# An antibody Fv against a Bacteroidales acyltransferase

Our target is an acyltransferase from Bacteroidales, or possibly one domain of it.

Target sequence: MVIQKQSLKTAVEGIFIGKDVWIGAQCSILKGAKINNGAVIGAQSLVNKEIPSYAVAFGTPAEVKSYRK

Starting antibody: VH: EVQLLESGGGLVQPGGSLRLSCAASGFTFSSYNMAWVRQAPGKGLEWVSLLNRDGSRPYYADSVKGRFTISRDNSKNTLFLQMNRLRVEDTAVYFCVRGRGSDIGYFYLWGRGTLVTVSS VL: DIQMTQSPSTLSASVGDRVTMTCRASQTVFNLLAWYQQKPGKAPKLLIYQASKSGSGIPSRFSGSGSGTEFTLTISSLQPDDVATYYCQQIFKTYTFGLGTKVEIK

Here is the predicted structure of the unmutated complex.
Amino acid sequence: MVIQKQSLKTAVEGIFIGKDVWIGAQCSILKGAKINNGAVIGAQSLVNKEIPSYAVAFGTPAEVKSYRK
Amino acid sequence: EVQLLESGGGLVQPGGSLRLSCAASGFTFSSYNMAWVRQAPGKGLEWVSLLNRDGSRPYYADSVKGRFTISRDNSKNTLFLQMNRLRVEDTAVYFCVRGRGSDIGYFYLWGRGTLVTVSS
Amino acid sequence: DIQMTQSPSTLSASVGDRVTMTCRASQTVFNLLAWYQQKPGKAPKLLIYQASKSGSGIPSRFSGSGSGTEFTLTISSLQPDDVATYYCQQIFKTYTFGLGTKVEIK
Repeated sequence: MVIQKQSLKTAVEGIFIGKDVWIGAQCSILKGAKINNGAVIGAQSLVNKEIPSYAVAFGTPAEVKSYRK
Repeated sequence: EVQLLESGGGLVQPGGSLRLSCAASGFTFSSYNMAWVRQAPGKGLEWVSLLNRDGSRPYYADSVKGRFTISRDNSKNTLFLQMNRLRVEDTAVYFCVRGRGSDIGYFYLWGRGTLVTVSS
Repeated sequence: DIQMTQSPSTLSASVGDRVTMTCRASQTVFNLLAWYQQKPGKAPKLLIYQASKSGSGIPSRFSGSGSGTEFTLTISSLQPDDVATYYCQQIFKTYTFGLGTKVEIK
């Protein structure tokens, strides 16, 4: 299980995390994930693909459920 | 008929152990994330633990981490909660709950609950 | 940790009244919020998810609104069957429930 805080991380071995990204507790961010600017990932989610900008996503795997704006 | 039925509650002394079971019927058990939520007598709801569909990713509230173990047997449609080193503050009705689809955290189906009393 | 504060703790109203209750989070939970109804001696039932979406089979008189840190559950016309305690729950960080609002008929 991988827990990642929101950070200024850029691409790290096939993972991209944009700006203003909010990640809940106990999420797993797997190789191939692209979490675009302003996205929100709910707790205990597994991210293994692209999450669009300003999407609110959660689940295993994480799926877009709504948008912030 | 979709149903969740908890068992295994009872009276136990502090430091003791109990194992709760939840029998599921009327749906494809292996397709759903499952969780335990508890409610101390006269109090509100507290999430305890969550386990994904294939049982590979358990999650725990900080208050039970290291003491409780969630597991499932998909061939028997059963969810378990092993509770060790029980404390008085673990006294509660324990509910088995089911998610929906990939959703995690929203609890769509609830069992009736089983009472655990931890008392000297 | 995110604290969830519900108010009022007890609400008394007449049949037919519009009632509202609030849930405040100590930090933003975006729209990752649910409401549950629990009648005495029964398990909770999901009413509202994603702040404003109705659960399956929930009467239309129940509605949710809000985002960020402040959320409201409204019962447009209180019925006797609505006597219960109502809990909010955030799912952004871990999963935290409020302490509940007990709704009574006077």

The site combines loops, including Trp22–Gln26, Val40–Gln44 and Gly59–Pro61, with strand residues such as Val56, Phe58, Lys65 and Ser66. Target residues carry no prefix, while H: and L: mark the antibody's heavy and light chains, each numbered sequentially rather than by an antibody scheme.

At the start, L:Phe30 and L:Phe92 lie against Trp22 and Val40. L:Leu32, L:Ile91, H:Asp103 and H:Tyr106 gather around Phe58, and H:Asp103 also forms a salt bridge with Lys65. All the structures and binding outcomes we will discuss are computed estimates, and none has been measured.

## Round 1: L:N31D

We begin with L:N31D, and predicted binding is stronger. Aspartate keeps the hydrogen bond that this CDR-L1 asparagine made to Ser66, while L:Gln50 now reaches Lys65 and bonds to its backbone. A negative charge plausibly suits the neighbourhood of Lys65 and Arg68. We keep it.

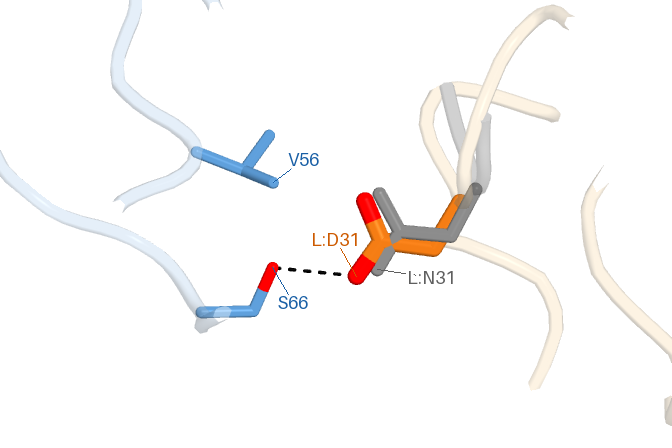
L:N31D beside Val56 and Ser66, with the old side chain gray, the new one orange and target residues blue. In every panel, a dashed line is a polar contact in that particular model; some don't hold up in repeat predictions, and the text doesn't count them.

## Round 2: L:T28A + L:Y95F

With L:T28A + L:Y95F, predicted affinity is essentially unchanged. Alanine gives up the threonine's contact with Trp22. In CDR-L3, phenylalanine loses the tyrosine's hydrogen bond to Gln44 but rests against Ala43 and Gln44. Neither lost interaction looks essential, although effects could cancel. The pair is set aside.

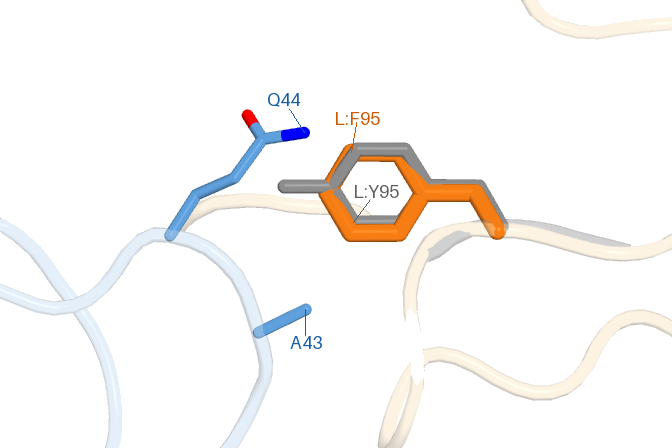
L:Y95F with Ala43 and Gln44.

## Round 3: H:I104T

The modelled interface improves with H:I104T. Isoleucine in CDR-H3 simply leaned on Gln44 and Gly59. Threonine touches Gly59 and Thr60 and hydrogen-bonds to the backbone of Ala43 and Gly59. Exposed loop backbone offers polar partners that a hydrocarbon cannot satisfy, which probably explains the gain. Threonine stays.

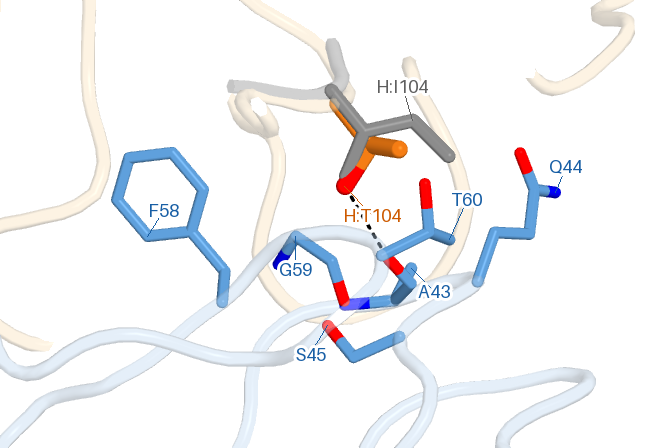
H:I104T among Ala43, Gln44, Phe58, Gly59 and Thr60.

## Round 4: H:Y59E + L:L32Y + L:I91L

The combination H:Y59E + L:L32Y + L:I91L scores far below the best design so far. Previously, H:Tyr59 covered Gln26 and Gln44, L:Leu32 met Val56 and Phe58, and L:Ile91 touched Phe58. The variant cannot be placed reliably, so its contacts are unknown. Crowding near Phe58 or the loss of the heavy-chain ring could be responsible. We discard it.

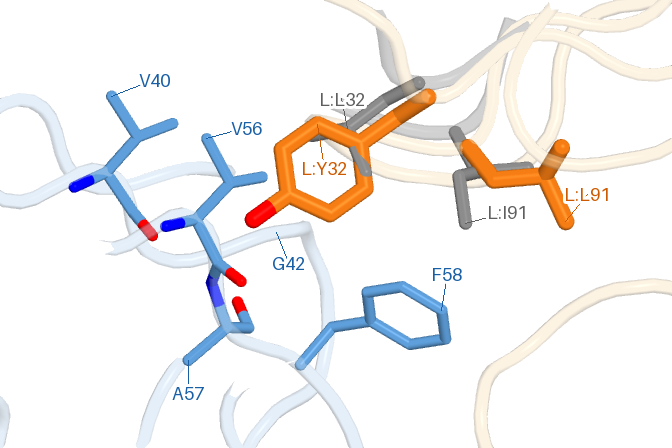
L:L32Y + L:I91L laid onto the earlier design's pose, near Val40, Val56 and Phe58.

## Round 5: L:T94P

L:T94P makes predicted binding weaker. Threonine only grazed Ala25, Ala43 and Gln44, whereas proline settles against both alanines. However, H:Arg57 loses contact with Leu46, and H:Thr104 no longer rests on Gly59. Proline's constrained backbone may bend CDR-L3 enough to disturb the wider fit, and we retain threonine.

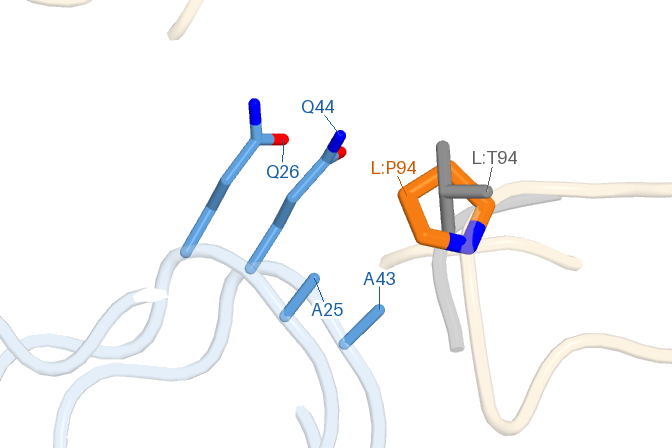
L:T94P with Ala25, Gln26, Ala43 and Gln44.

## Round 6: H:P58K + H:G99N

Predicted affinity is higher with H:P58K + H:G99N. Neither position, in CDR-H2 and CDR-H3 respectively, consistently touches the target before or after. H:Thr104 gains a bond to the Gln44 backbone, while H:Arg53 loses its bond to Thr60 and L:Gln50 leaves Lys65. These contacts do not explain the gain, though replacing proline and glycine may reshape the loops. Both substitutions go forward.

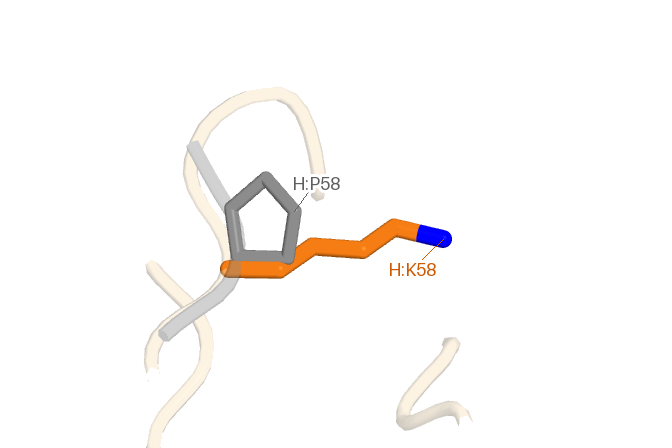
H:P58K, with no target residue close enough to be drawn.

## Round 7: L:Y95R

For L:Y95R, the modelled interface deteriorates. Arginine still hydrogen-bonds to Gln44 but lacks the ring's close fit against it. That bond is evidently not enough, and a long, charged side chain may be costly to accommodate here. Tyrosine remains.

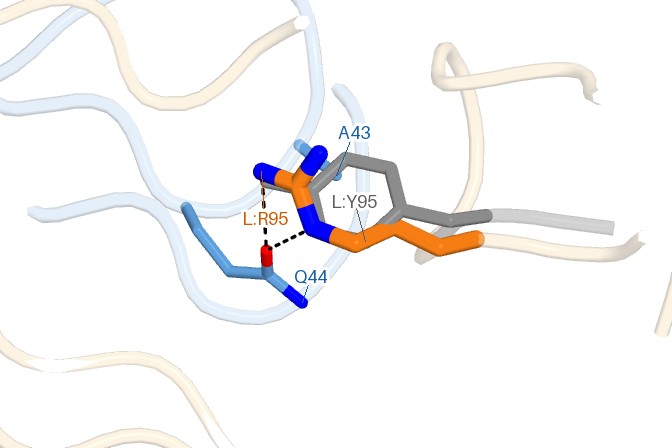
L:Y95R beside Ala43 and Gln44.

## Round 8: H:F107Y + L:K93D

H:F107Y + L:K93D scores about level with the best design so far. Position H:107 stays out of the interface. In CDR-L3, lysine merely brushed Gly24, Ala25 and Ala43, while aspartate bonds to the Ala25 backbone and touches Val2. H:Leu50 meets Gln44, but H:Thr104 loses hold of it, so gains and losses may balance. We do not adopt the pair here.

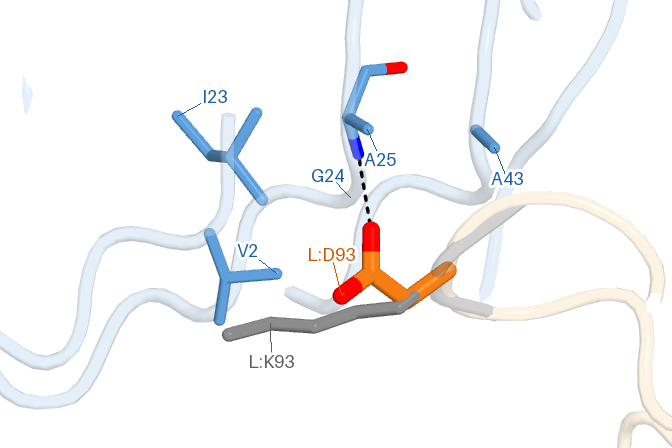
L:K93D with Val2, Ile23, Gly24, Ala25 and Ala43.

## Round 9: H:R53V + H:S102Q + L:T94Y

Predicted binding holds steady under H:R53V + H:S102Q + L:T94Y. Valine drops the arginine's faint contact with Thr60 and Pro61. Glutamine preserves the serine's backbone pairing with Thr60, and tyrosine lies against Ala25 and Gln26. That tyrosine is tolerated here suggests proline's problem was its backbone rather than its size. Nothing is carried forward.

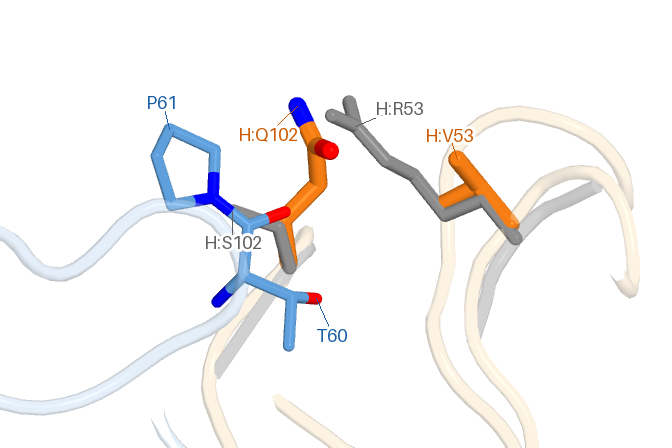
H:S102Q + H:R53V near Thr60 and Pro61.

## Round 10: H:T104G + H:Y106N + L:Y95G

With H:T104G + H:Y106N + L:Y95G, predicted affinity is far lower. All three positions let go of the target, removing the threonine's backbone bonds, H:Tyr106's contact with Phe58 and L:Tyr95's with Gln44. H:Asp103 also loses Phe58 and its salt bridge to Lys65. The CDR-H3 grip appears to unravel, though we cannot blame a single substitution. The set is rejected.

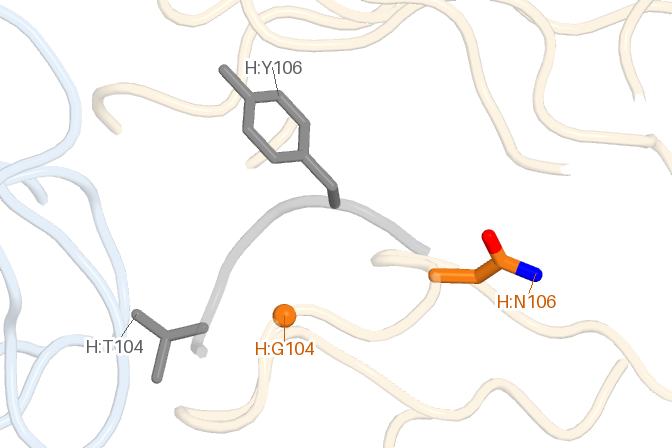
H:T104G + H:Y106N, with the old binder laid onto the new pose and no target residue near enough to draw.

## Round 11: H:D103G + L:I91S + L:Y95W

The modelled interface deteriorates sharply with H:D103G + L:I91S + L:Y95W. Glycine forfeits both the Lys65 salt bridge and contact with Phe58. Serine keeps the isoleucine's backbone bond to Ala43 but also leaves Phe58, and tryptophan touches Gln44 without bonding to it. Uncovering Phe58 and losing the charge pair are plausible, inseparable causes. We drop all three.

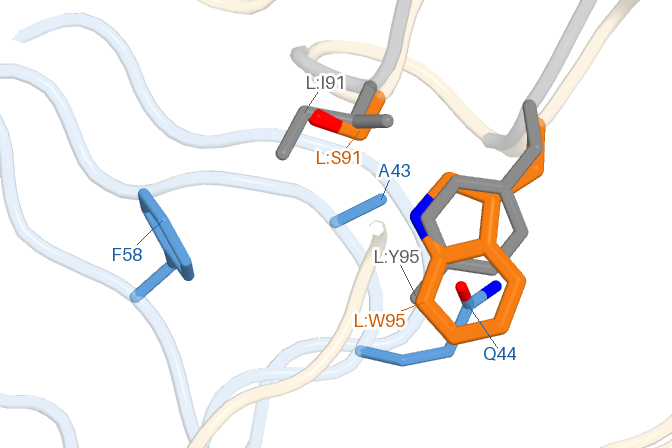
L:I91S + L:Y95W with Ala43, Gln44 and Phe58.

## Round 12: L:F92Y

L:F92Y gives weaker predicted binding. Tyrosine keeps the same contacts with Trp22, Ile23, Gly24 and Val40, and the same backbone bond to Ala43, so local contacts do not explain the result. Perhaps its hydroxyl sheds water without finding a partner in this largely nonpolar patch. Phenylalanine stays.

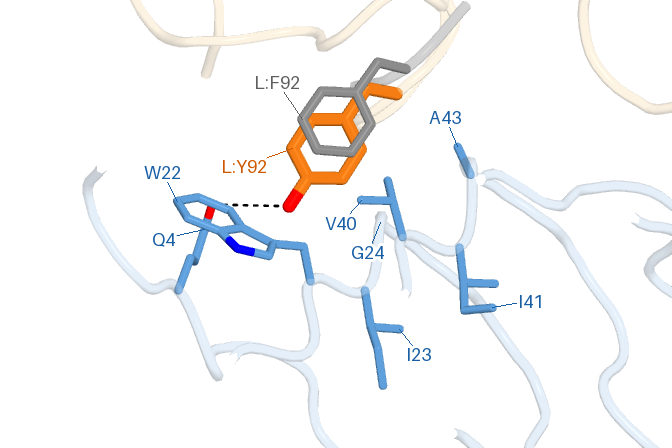
L:F92Y among Trp22, Ile23, Gly24, Val40 and Ala43.

## Round 13: L:F92I

Predicted binding is much weaker with L:F92I. The backbone bond to Ala43 survives, but the contacts with Trp22, Ile23, Gly24 and Val40 all disappear. Being hydrophobic is apparently insufficient, as the patch seems to need the reach and flat face of a ring. Again we keep phenylalanine.

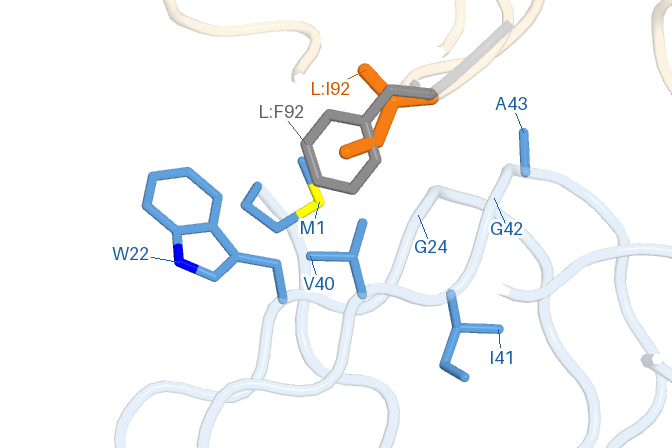
L:F92I with Trp22, Gly24, Val40 and Ala43.

## Round 14: H:F107Y + L:K93D + L:Y95T

H:F107Y + L:K93D + L:Y95T scores above the best design so far. As in round 8, H:Tyr107 stays off the target, L:Asp93 bonds to the Ala25 backbone and H:Leu50 meets Gln44. Threonine gives up L:Tyr95's interactions with Gln44, and L:Ile91 loses its backbone bond to Ala43.

Since the other two substitutions were neutral together, L:Y95T appears to make the difference in this background. The contacts do not show why, but a compact side chain might ease crowding around Gln44. All three are kept.

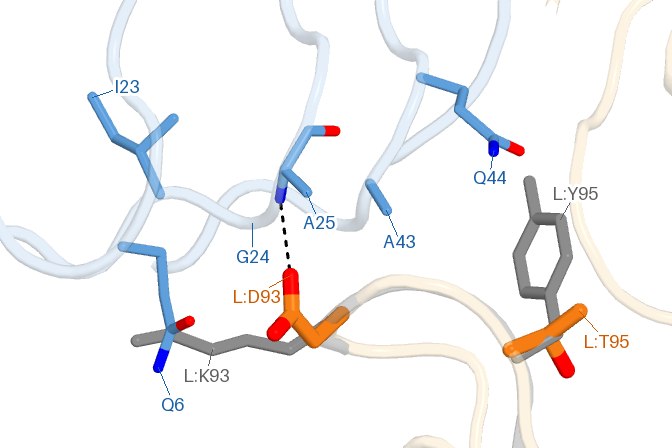
L:K93D + L:Y95T near Gly24, Ala25, Ala43 and Gln44.

## Round 15: H:R53Y

H:R53Y leaves predicted affinity about the same. Arginine skimmed Thr60 and Pro61, and tyrosine just skims Thr60. Together with the valine in round 9, this suggests a permissive position at the rim. We leave arginine in place.

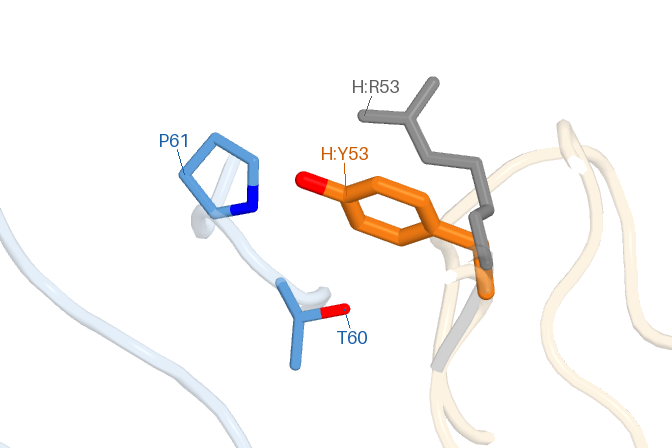
H:R53Y beside Thr60 and Pro61.

## Round 16: H:N33W + H:Y59F

Under H:N33W + H:Y59F, the modelled interface deteriorates. In CDR-H1, tryptophan preserves the asparagine's hydrogen bond to Thr60 and also presses against it. Phenylalanine retains Gln26 but loses Gln44, as does framework residue H:Trp47, and H:Arg57 leaves Leu46. Either added bulk or the missing hydroxyl might shift the heavy chain. Neither substitution is kept.

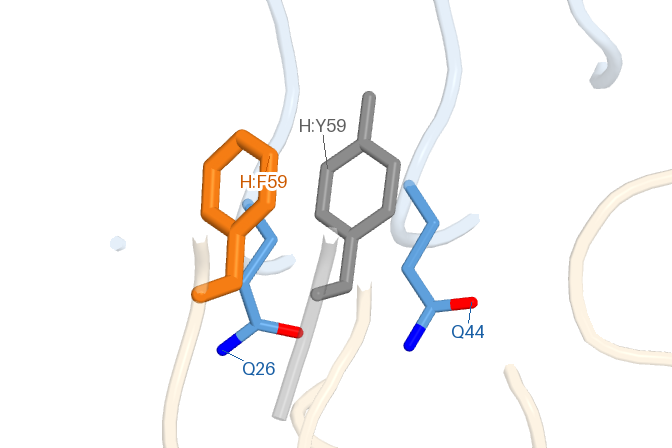
H:Y59F with Gln26 and Gln44.

## Round 17: H:S102Y + H:T104I

Predicted affinity is lower for H:S102Y + H:T104I. Tyrosine loses the serine's hydrogen bonding with Thr60 and only brushes the loop. Isoleucine touches Gln44 and Thr60 but cannot bond to the Ala43 and Gly59 backbone as threonine did. This agrees with round 3, although the tyrosine may share the cost. We set both aside.

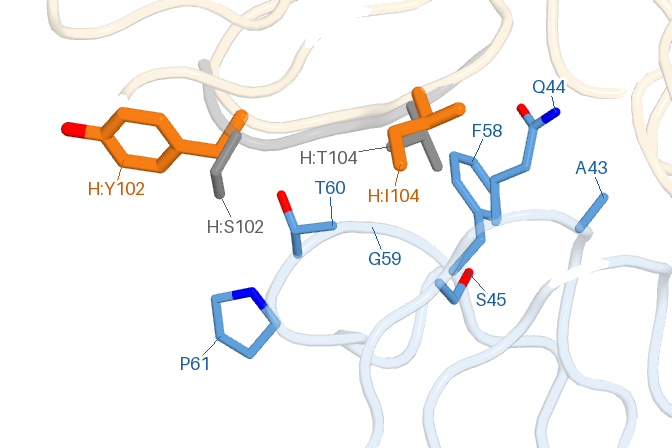
H:T104I + H:S102Y among Ala43, Gln44, Gly59, Thr60 and Pro61.

## The resulting design

The best design overall comes from round 14 and carries H:P58K + H:G99N + H:I104T + H:F107Y + L:N31D + L:K93D + L:Y95T. Its predicted binding is far stronger than the starting antibody's, and its interface is modelled with confidence.

Final sequence: VH: EVQLLESGGGLVQPGGSLRLSCAASGFTFSSYNMAWVRQAPGKGLEWVSLLNRDGSRKYYADSVKGRFTISRDNSKNTLFLQMNRLRVEDTAVYFCVRNRGSDTGYYYLWGRGTLVTVSS VL: DIQMTQSPSTLSASVGDRVTMTCRASQTVFDLLAWYQQKPGKAPKLLIYQASKSGSGIPSRFSGSGSGTEFTLTISSLQPDDVATYYCQQIFDTTTFGLGTKVEIK

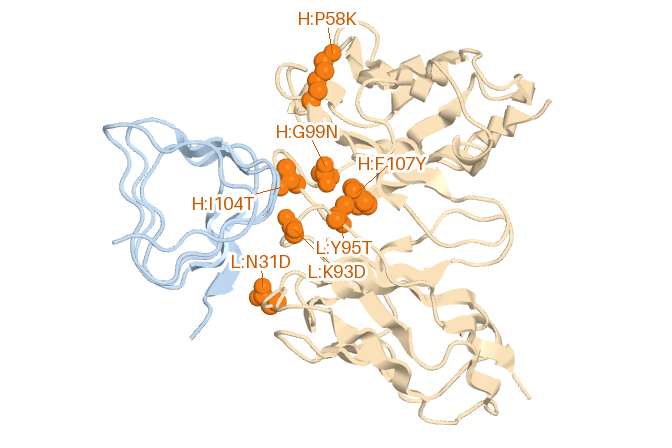
The final complex, with the target pale blue, the antibody pale orange and side chains that differ from the start as orange spheres.

## What this target wants

The predictions favor nonpolar cover over the target's hydrophobic patches. Against Trp22 and Val40, the clearest preference is phenylalanine at L:92, with L:Phe30 alongside. Around Phe58, they support keeping L:Leu32, L:Ile91, H:Tyr106 and the Lys65-pairing H:Asp103, although these were changed only in groups.

Along the exposed loops, they favor small polar side chains, above all H:Thr104 for the backbone of Ala43 and Gly59. H:Asn33 and H:Ser102 hold Thr60, L:Asp31 bonds to Ser66, and L:Asp93 reaches the Ala25 backbone. Near Gln44, the best model retains H:Tyr59 and prefers threonine at L:95, at least alongside L:Asp93 and H:Tyr107. Position H:53 appears flexible in what it accepts.

The predictions argue against tyrosine and especially isoleucine at L:92, proline at L:94, arginine at L:95, isoleucine at H:104, and combinations that strip away the side chains surrounding Phe58.